Student: The target is large ribosomal subunit protein bL21 from Atopobiaceae.

Target sequence: MYAIVSTGGKQYKVAKGDVIDVEKLDAQPGDQVSLDVLLLADGSTTTSDPEALASEKVVAKVVDQHKAPKVTVFKFHKRKRYQRTRGHRQQLTTLEIVEVPGDVEAPVSASTAE

Starting minibinder sequence: SDYYRIMRIRQLKEDIRQDKIHIQALIDKLRREGAGMSEKNRMQLINLIRTLQQILREDIAELRALQ

Modelled complex:
Amino acid sequence: MYAIVSTGGKQYKVAKGDVIDVEKLDAQPGDQVSLDVLLLADGSTTTSDPEALASEKVVAKVVDQHKAPKVTVFKFHKRKRYQRTRGHRQQLTTLEIVEVPGDVEAPVSASTAE
Amino acid sequence: SDYYRIMRIRQLKEDIRQDKIHIQALIDKLRREGAGMSEKNRMQLINLIRTLQQILREDIAELRALQ
Repeated sequence: MYAIVSTGGKQYKVAKGDVIDVEKLDAQPGDQVSLDVLLLADGSTTTSDPEALASEKVVAKVVDQHKAPKVTVFKFHKRKRYQRTRGHRQQLTTLEIVEVPGDVEAPVSASTAE
Repeated sequence: SDYYRIMRIRQLKEDIRQDKIHIQALIDKLRREGAGMSEKNRMQLINLIRTLQQILREDIAELRALQ
């Protein structure tokens, strides 16, 4: 079971327990955030209808606010395609995925009528 | 440890298999229903397919790096 979620104009494949870095969110470590769902996938089954997904959210906990490692672009003197982002570090939010819709797997003992 | 690397390889292989199935299912949905969709919804579905295709490429690259 996984979902495709959207935040900050980017998309991420997530499952319960995943730790991902997303575009910076205005939240503090320890906060819970809800992410919009674009796709739910379980085995060979997919749900992608926006109407069906409008009420579905992935719940994540903010773990940290940090910057990515520096990104250095190569210089292309002849082309003047100077993508020089020297020392740039993208601001990121680390999320732990707490809940994915439909990912309610009962332990084996809890699945019995006992 | 090699145990965690091996487990990651197995997970990536399964992810790649599932990604291909899900991409095809979404392409089939676009073919089947695309003409009846709003332009917004049709573009959303196209963008979702593209997102999964990129994820598939990334999973393949990671698998190759671990093998």

All structures and mutation effects here are inferred from computational predictions, not measured.

What does L48K do in the binder's second helix?

Tutor: It ranks far worse than the starting sequence. The leucine sits against a hydrophobic patch formed by the target's I4, L38 and L39, and with lysine there is no reliably predicted complex. The likely cost is burying a charge among nonpolar side chains.

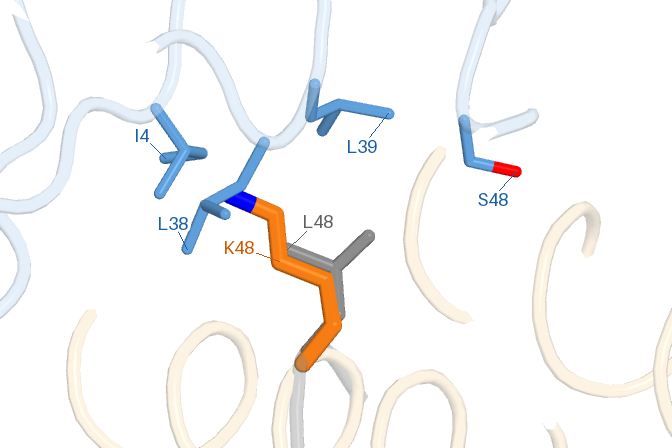
L48K laid onto the parent's pose, with the old side chain in gray, the new one in orange and target residues I4, L38, L39 and S48 in blue. Only one of the repeated predictions is pictured each time, with dashes for its possible hydrogen bonds; the description keeps to bonds found in a majority of the models.

Student: How about A25S, in the first helix?

Tutor: That scores far below the parent sequence. The alanine only grazes the target's T46, yet the serine variant has no dependable placement on the target. So light a contact doesn't explain the drop, though serine's polarity or weaker preference for helices could contribute.

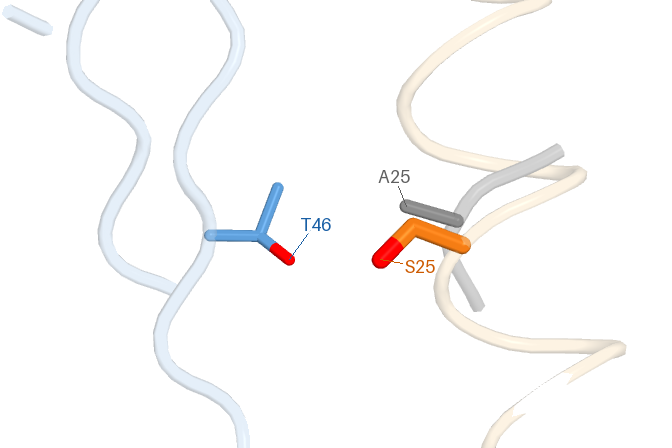
A25S beside the target's T46.

Student: What happens with L45M, in the second helix?

Tutor: It ranks worse. Leucine just brushes the target's S48, and methionine does the same. Both are hydrophobic, with methionine the more flexible, but the contacts offer no clear reason for the difference.

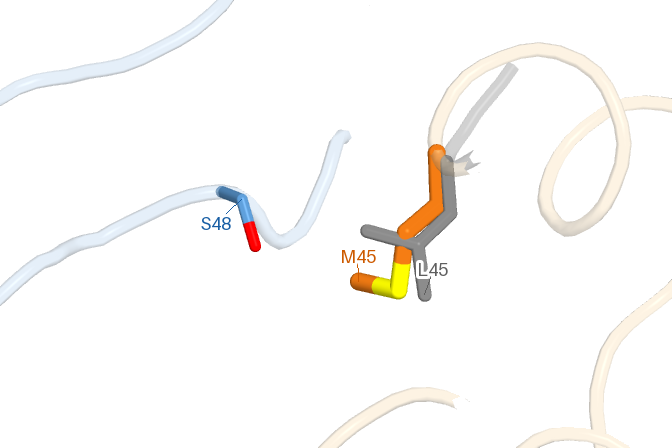
L45M near the target's S48.

Student: And if binder position 25 takes asparagine, A25N?

Tutor: The variant underperforms badly in silico. Alanine's faint contact with the target's T46 gives way to an uncertain arrangement of the two chains. Serine and asparagine are both larger and more polar than alanine, and less suited to a helix, so a small nonpolar residue may fit this spot best.

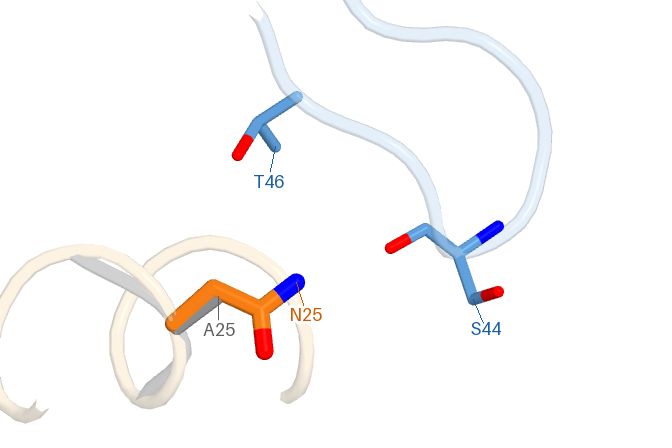
A25N laid onto the parent's pose, with the target's S44 and T46.

Student: How does N41L fare?

Tutor: It scores below the parent sequence. The asparagine, in the second helix, rests against the target's P50, and leucine rests there too. The added hydrophobicity brings no new partner. Perhaps the position is exposed enough to prefer a polar group, but the contacts don't settle that.

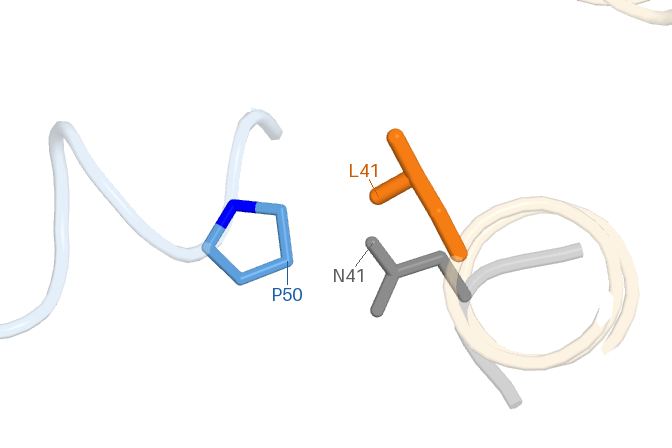
N41L next to the target's P50.

Student: What about L26S, in the first helix?

Tutor: It ranks far worse. The binder's L26 lies against the target's L39, part of the patch that the binder's L48 reaches from the other helix. With serine, the prediction finds no convincing way to dock. A short polar side chain probably cannot cover that nonpolar surface as leucine does.

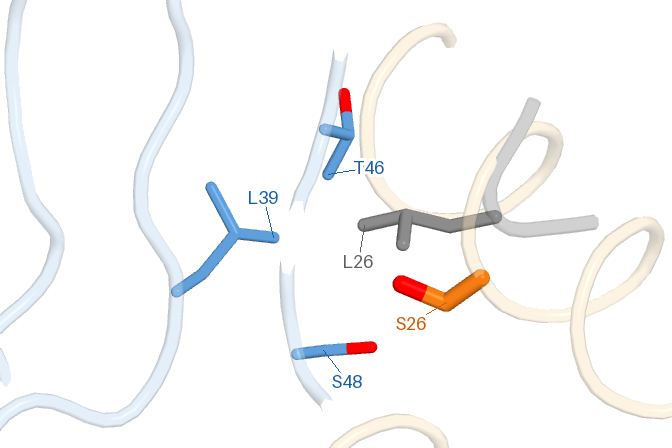
L26S with the target's L39, T46 and S48.

Student: What is the effect of Q18V?

Tutor: The variant falls far below the parent sequence. This glutamine in the first helix has no consistent contact with the target, yet valine leaves the complex uncertain, so the contacts don't account for the result. Valine branches at its beta carbon, close to the backbone, which might strain the binder's own helix.

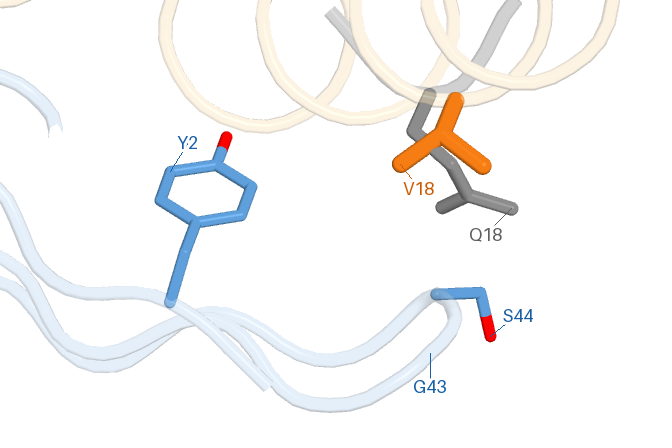
Q18V with the target's Y2, G43 and S44.

Student: I55L exchanges one isomer for another. How does it rank?

Tutor: Far worse. The isoleucine, in the second helix, leans on the target's K13, whose long hydrocarbon stem can accept nonpolar packing. The leucine variant cannot be placed with confidence. Since the two side chains have the same volume, the position of the branch seems to matter here.

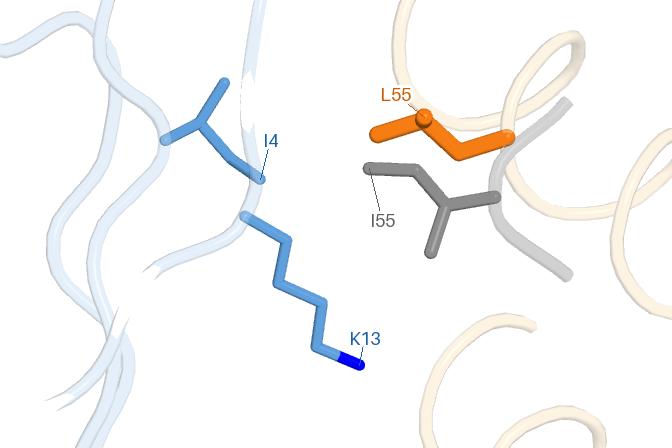
I55L with the target's I4 and K13.

Student: What does L48V do?

Tutor: It scores about level with the parent sequence, so leucine stays. Valine is shorter but touches the same target residues, I4, L38 and L39. Set beside the lysine result, this suggests that the patch needs a nonpolar partner and allows some latitude in size.

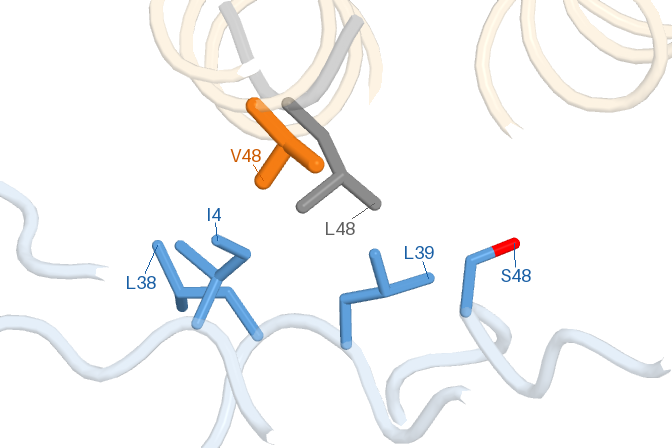
L48V among the target's I4, L38, L39 and S48.

Student: One helical turn along, what comes of L52F?

Tutor: It underperforms by a wide margin in silico. The leucine nestles against the target's Y2, whereas phenylalanine yields no trustworthy binding mode. Two aromatic rings can pair well, but they need room and the right angle, and this site may offer neither.

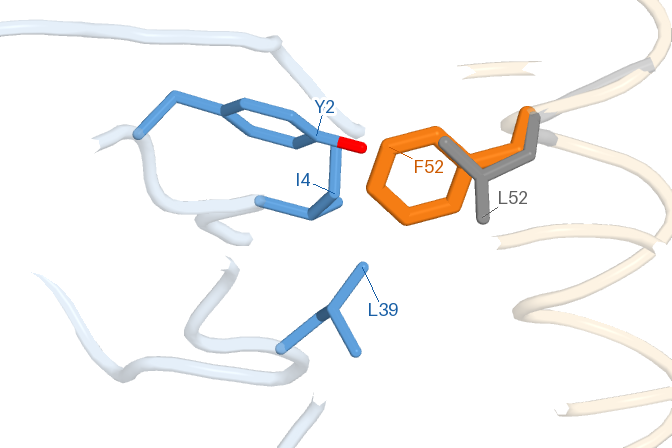
L52F laid onto the parent's pose, with the target's Y2, I4 and L39.

Student: And L52N at the same position?

Tutor: That also ranks far worse, and the binder's location becomes uncertain. Asparagine is branched much like leucine and somewhat smaller, so excess bulk cannot explain both mutations. Its polar amide is presumably a poor substitute for hydrocarbon against the ring of the target's Y2.

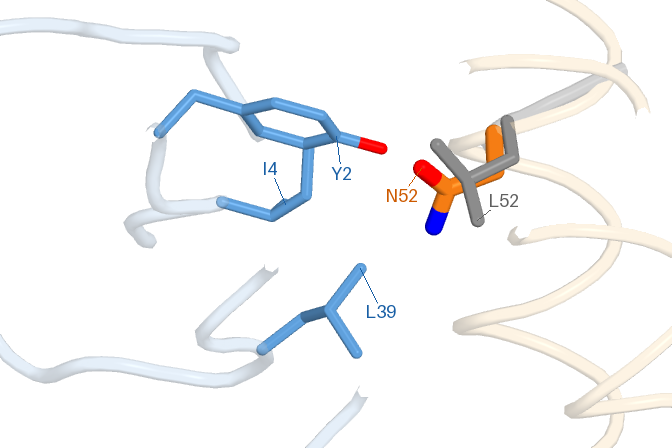
L52N overlaid on the parent's pose, near the target's Y2, I4 and L39.

Student: What about L52Y?

Tutor: It scores far below the parent sequence. Again no reliable complex emerges once leucine's contact with the target's Y2 is disturbed. Taken together, the three substitutions suggest that this position needs both nonpolar character and a suitable shape, with the rings too bulky and the amide too polar.

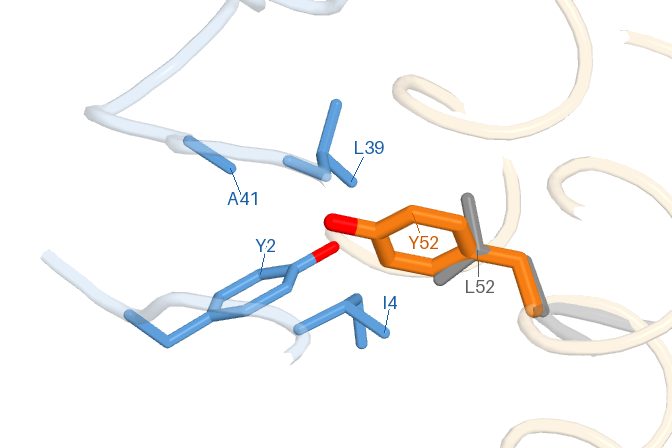
L52Y laid onto the parent's pose, with the target's Y2, I4, L39 and A41.

Student: L45G removes a side chain altogether. What follows?

Tutor: The ranking is essentially unchanged, and the mutation isn't carried forward. Leucine's glancing contact with the target's S48 disappears, and glycine makes no lasting contact of its own. That touch therefore appears to contribute little.

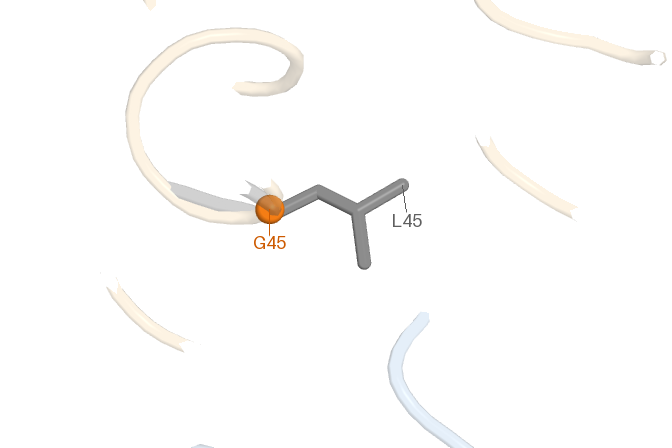
L45G, with the parent binder laid onto the variant's pose and no target residue close enough to be drawn.

Student: How does its neighbor respond, with Q44R?

Tutor: This variant ranks better and becomes the parent sequence. Glutamine only skims the target's L38 and P50, while arginine settles against P50. Its greater reach probably lets the second helix make fuller contact with that proline. No salt bridge appears, so there is no direct sign that the charge is responsible.

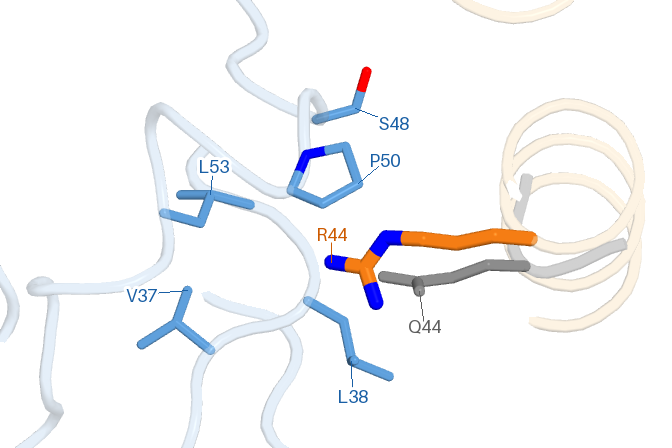
Q44R with the target's V37, L38, S48, P50 and L53.

Student: With R44 now in the binder, what does L48R do?

Tutor: It scores far below the new parent sequence. Leucine's packing with the target's I4, L38 and L39 is replaced by an unresolved docking. Arginine, like lysine, has a nonpolar stem and a charged tip, and the patch seems unable to accommodate that tip.

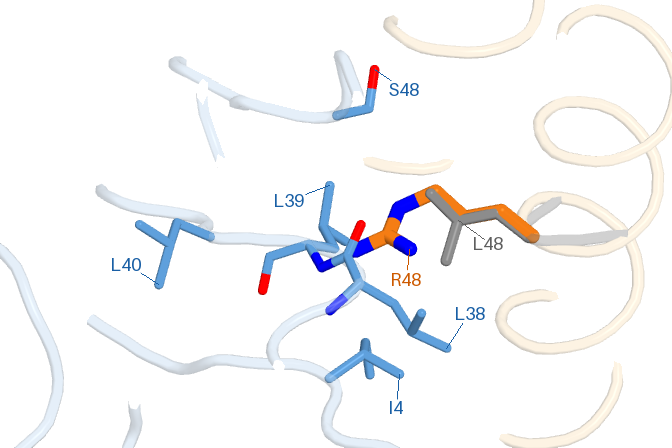
L48R laid onto the parent's pose, with the target's I4, L38, L39, L40 and S48.

Student: And L26H?

Tutor: It ranks far worse. Where leucine covers the target's L39, histidine leaves the binder without a well-defined position. It restores much of the volume that serine lacks, so size alone seems insufficient. A flat, polar ring is probably a poor match for this aliphatic surface.

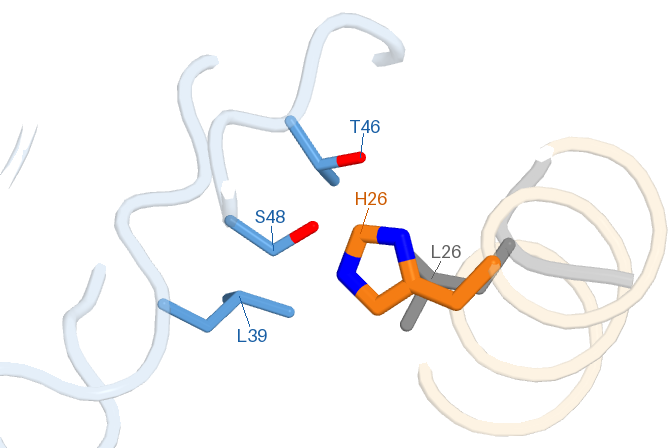
L26H near the target's L39, T46 and S48.

Student: What happens with L45T?

Tutor: It underperforms the parent sequence in silico. Threonine loses the slight touch on the target's S48. Elsewhere, the binder's R44 gains packing with the target's L38, while the binder's L52 loses a contact it has in this parent with the target's L39. Glycine gives up the S48 touch at no evident cost, so the shift in packing is the likelier cause.

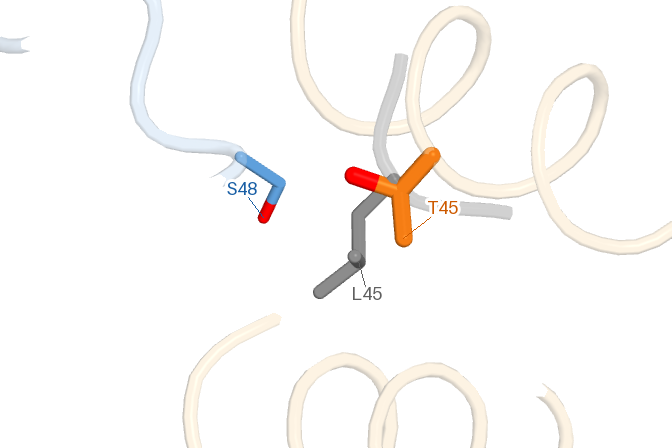
L45T beside the target's S48.

Student: How does D19L, in the first helix, compare?

Tutor: It outperforms the parent sequence in silico and is carried forward along with Q44R. The aspartate forms a salt bridge with the target's K13. Leucine instead lies against that lysine, and the binder's D15, a turn away, takes over the salt bridge. The gain plausibly comes from serving both parts of the lysine, with a nonpolar neighbor for its stem and an acid for its tip.

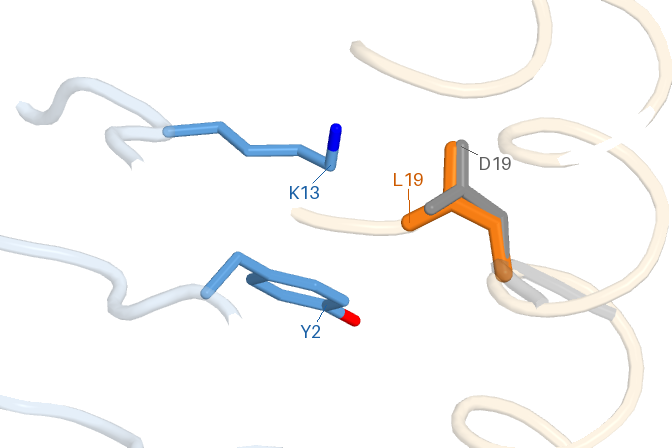
D19L with the target's Y2 and K13.

Student: On that background, what does L26F do?

Tutor: It ranks far worse, so leucine stays. Phenylalanine keeps the contact with the target's L39 and also reaches its T46 and S48. However, the binder's I21, H22 and L48 lose their packing with the target's S44, A41 and I4, respectively. The larger ring may wedge the surfaces apart, gaining local contacts at the expense of the fit along both helices.

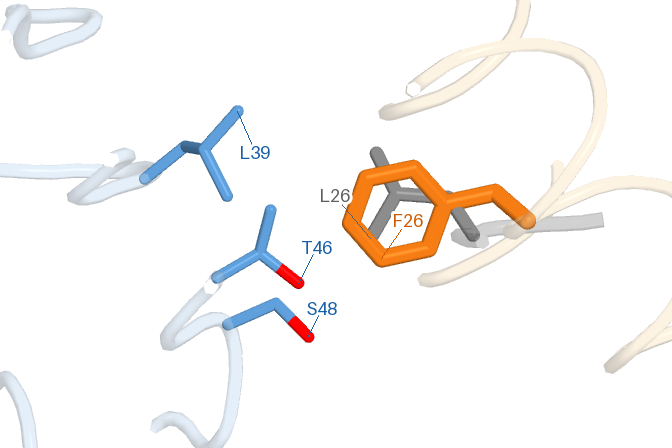
L26F with the target's L39, T46 and S48.

Student: Which sequence comes out best overall?

Tutor: The one carrying D19L+Q44R, which ranks far better than the start. Each mutation improves the ranking when added, Q44R on the starting sequence and D19L on top of it.

Final sequence: SDYYRIMRIRQLKEDIRQLKIHIQALIDKLRREGAGMSEKNRMRLINLIRTLQQILREDIAELRALQ

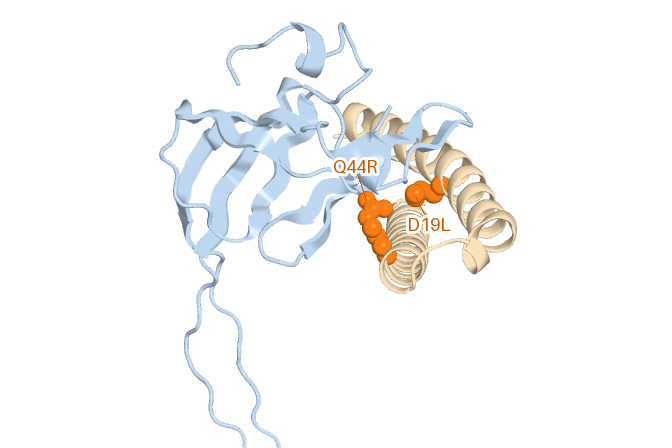
The whole final complex, with the target in pale blue, the binder in pale orange and the binder's changed side chains, L19 and R44, as orange spheres.

Student: So what does this target want from a binder?

Tutor: The predictions favor a closely fitted aliphatic core. In the final model, the binder's L26, L48 and L52 all meet the target's L39. L48 also covers the target's I4 and L38, and L52 now touches I4 in place of Y2. Leucine is the best residue tried at binder positions 26 and 52, while 48 also accepts valine.

Around the target's K13, they favor an acid at binder position 15, with nonpolar packing from L19 and I55. At binder position 44 they favor arginine, which in the final model lies against the target's P50 and hydrogen-bonds to the backbone of its L38 and S48.

The binder's H22 hydrogen-bonds to the target's Y2 and the backbone of G43, and the binder's I21 rests on the target's S44. The target's D49 forms a salt bridge with the binder's K29 but also has the like-charged E33 of the binder nearby. No variant changes these four binder positions, so their importance is untested.

The predictions argue against positive charge at binder position 48, polar or aromatic residues at 26 and 52, and even leucine at 55. They also favor keeping the binder's Q18, A25 and N41, and avoiding methionine or threonine at 45, although these positions have little or no contact with the target.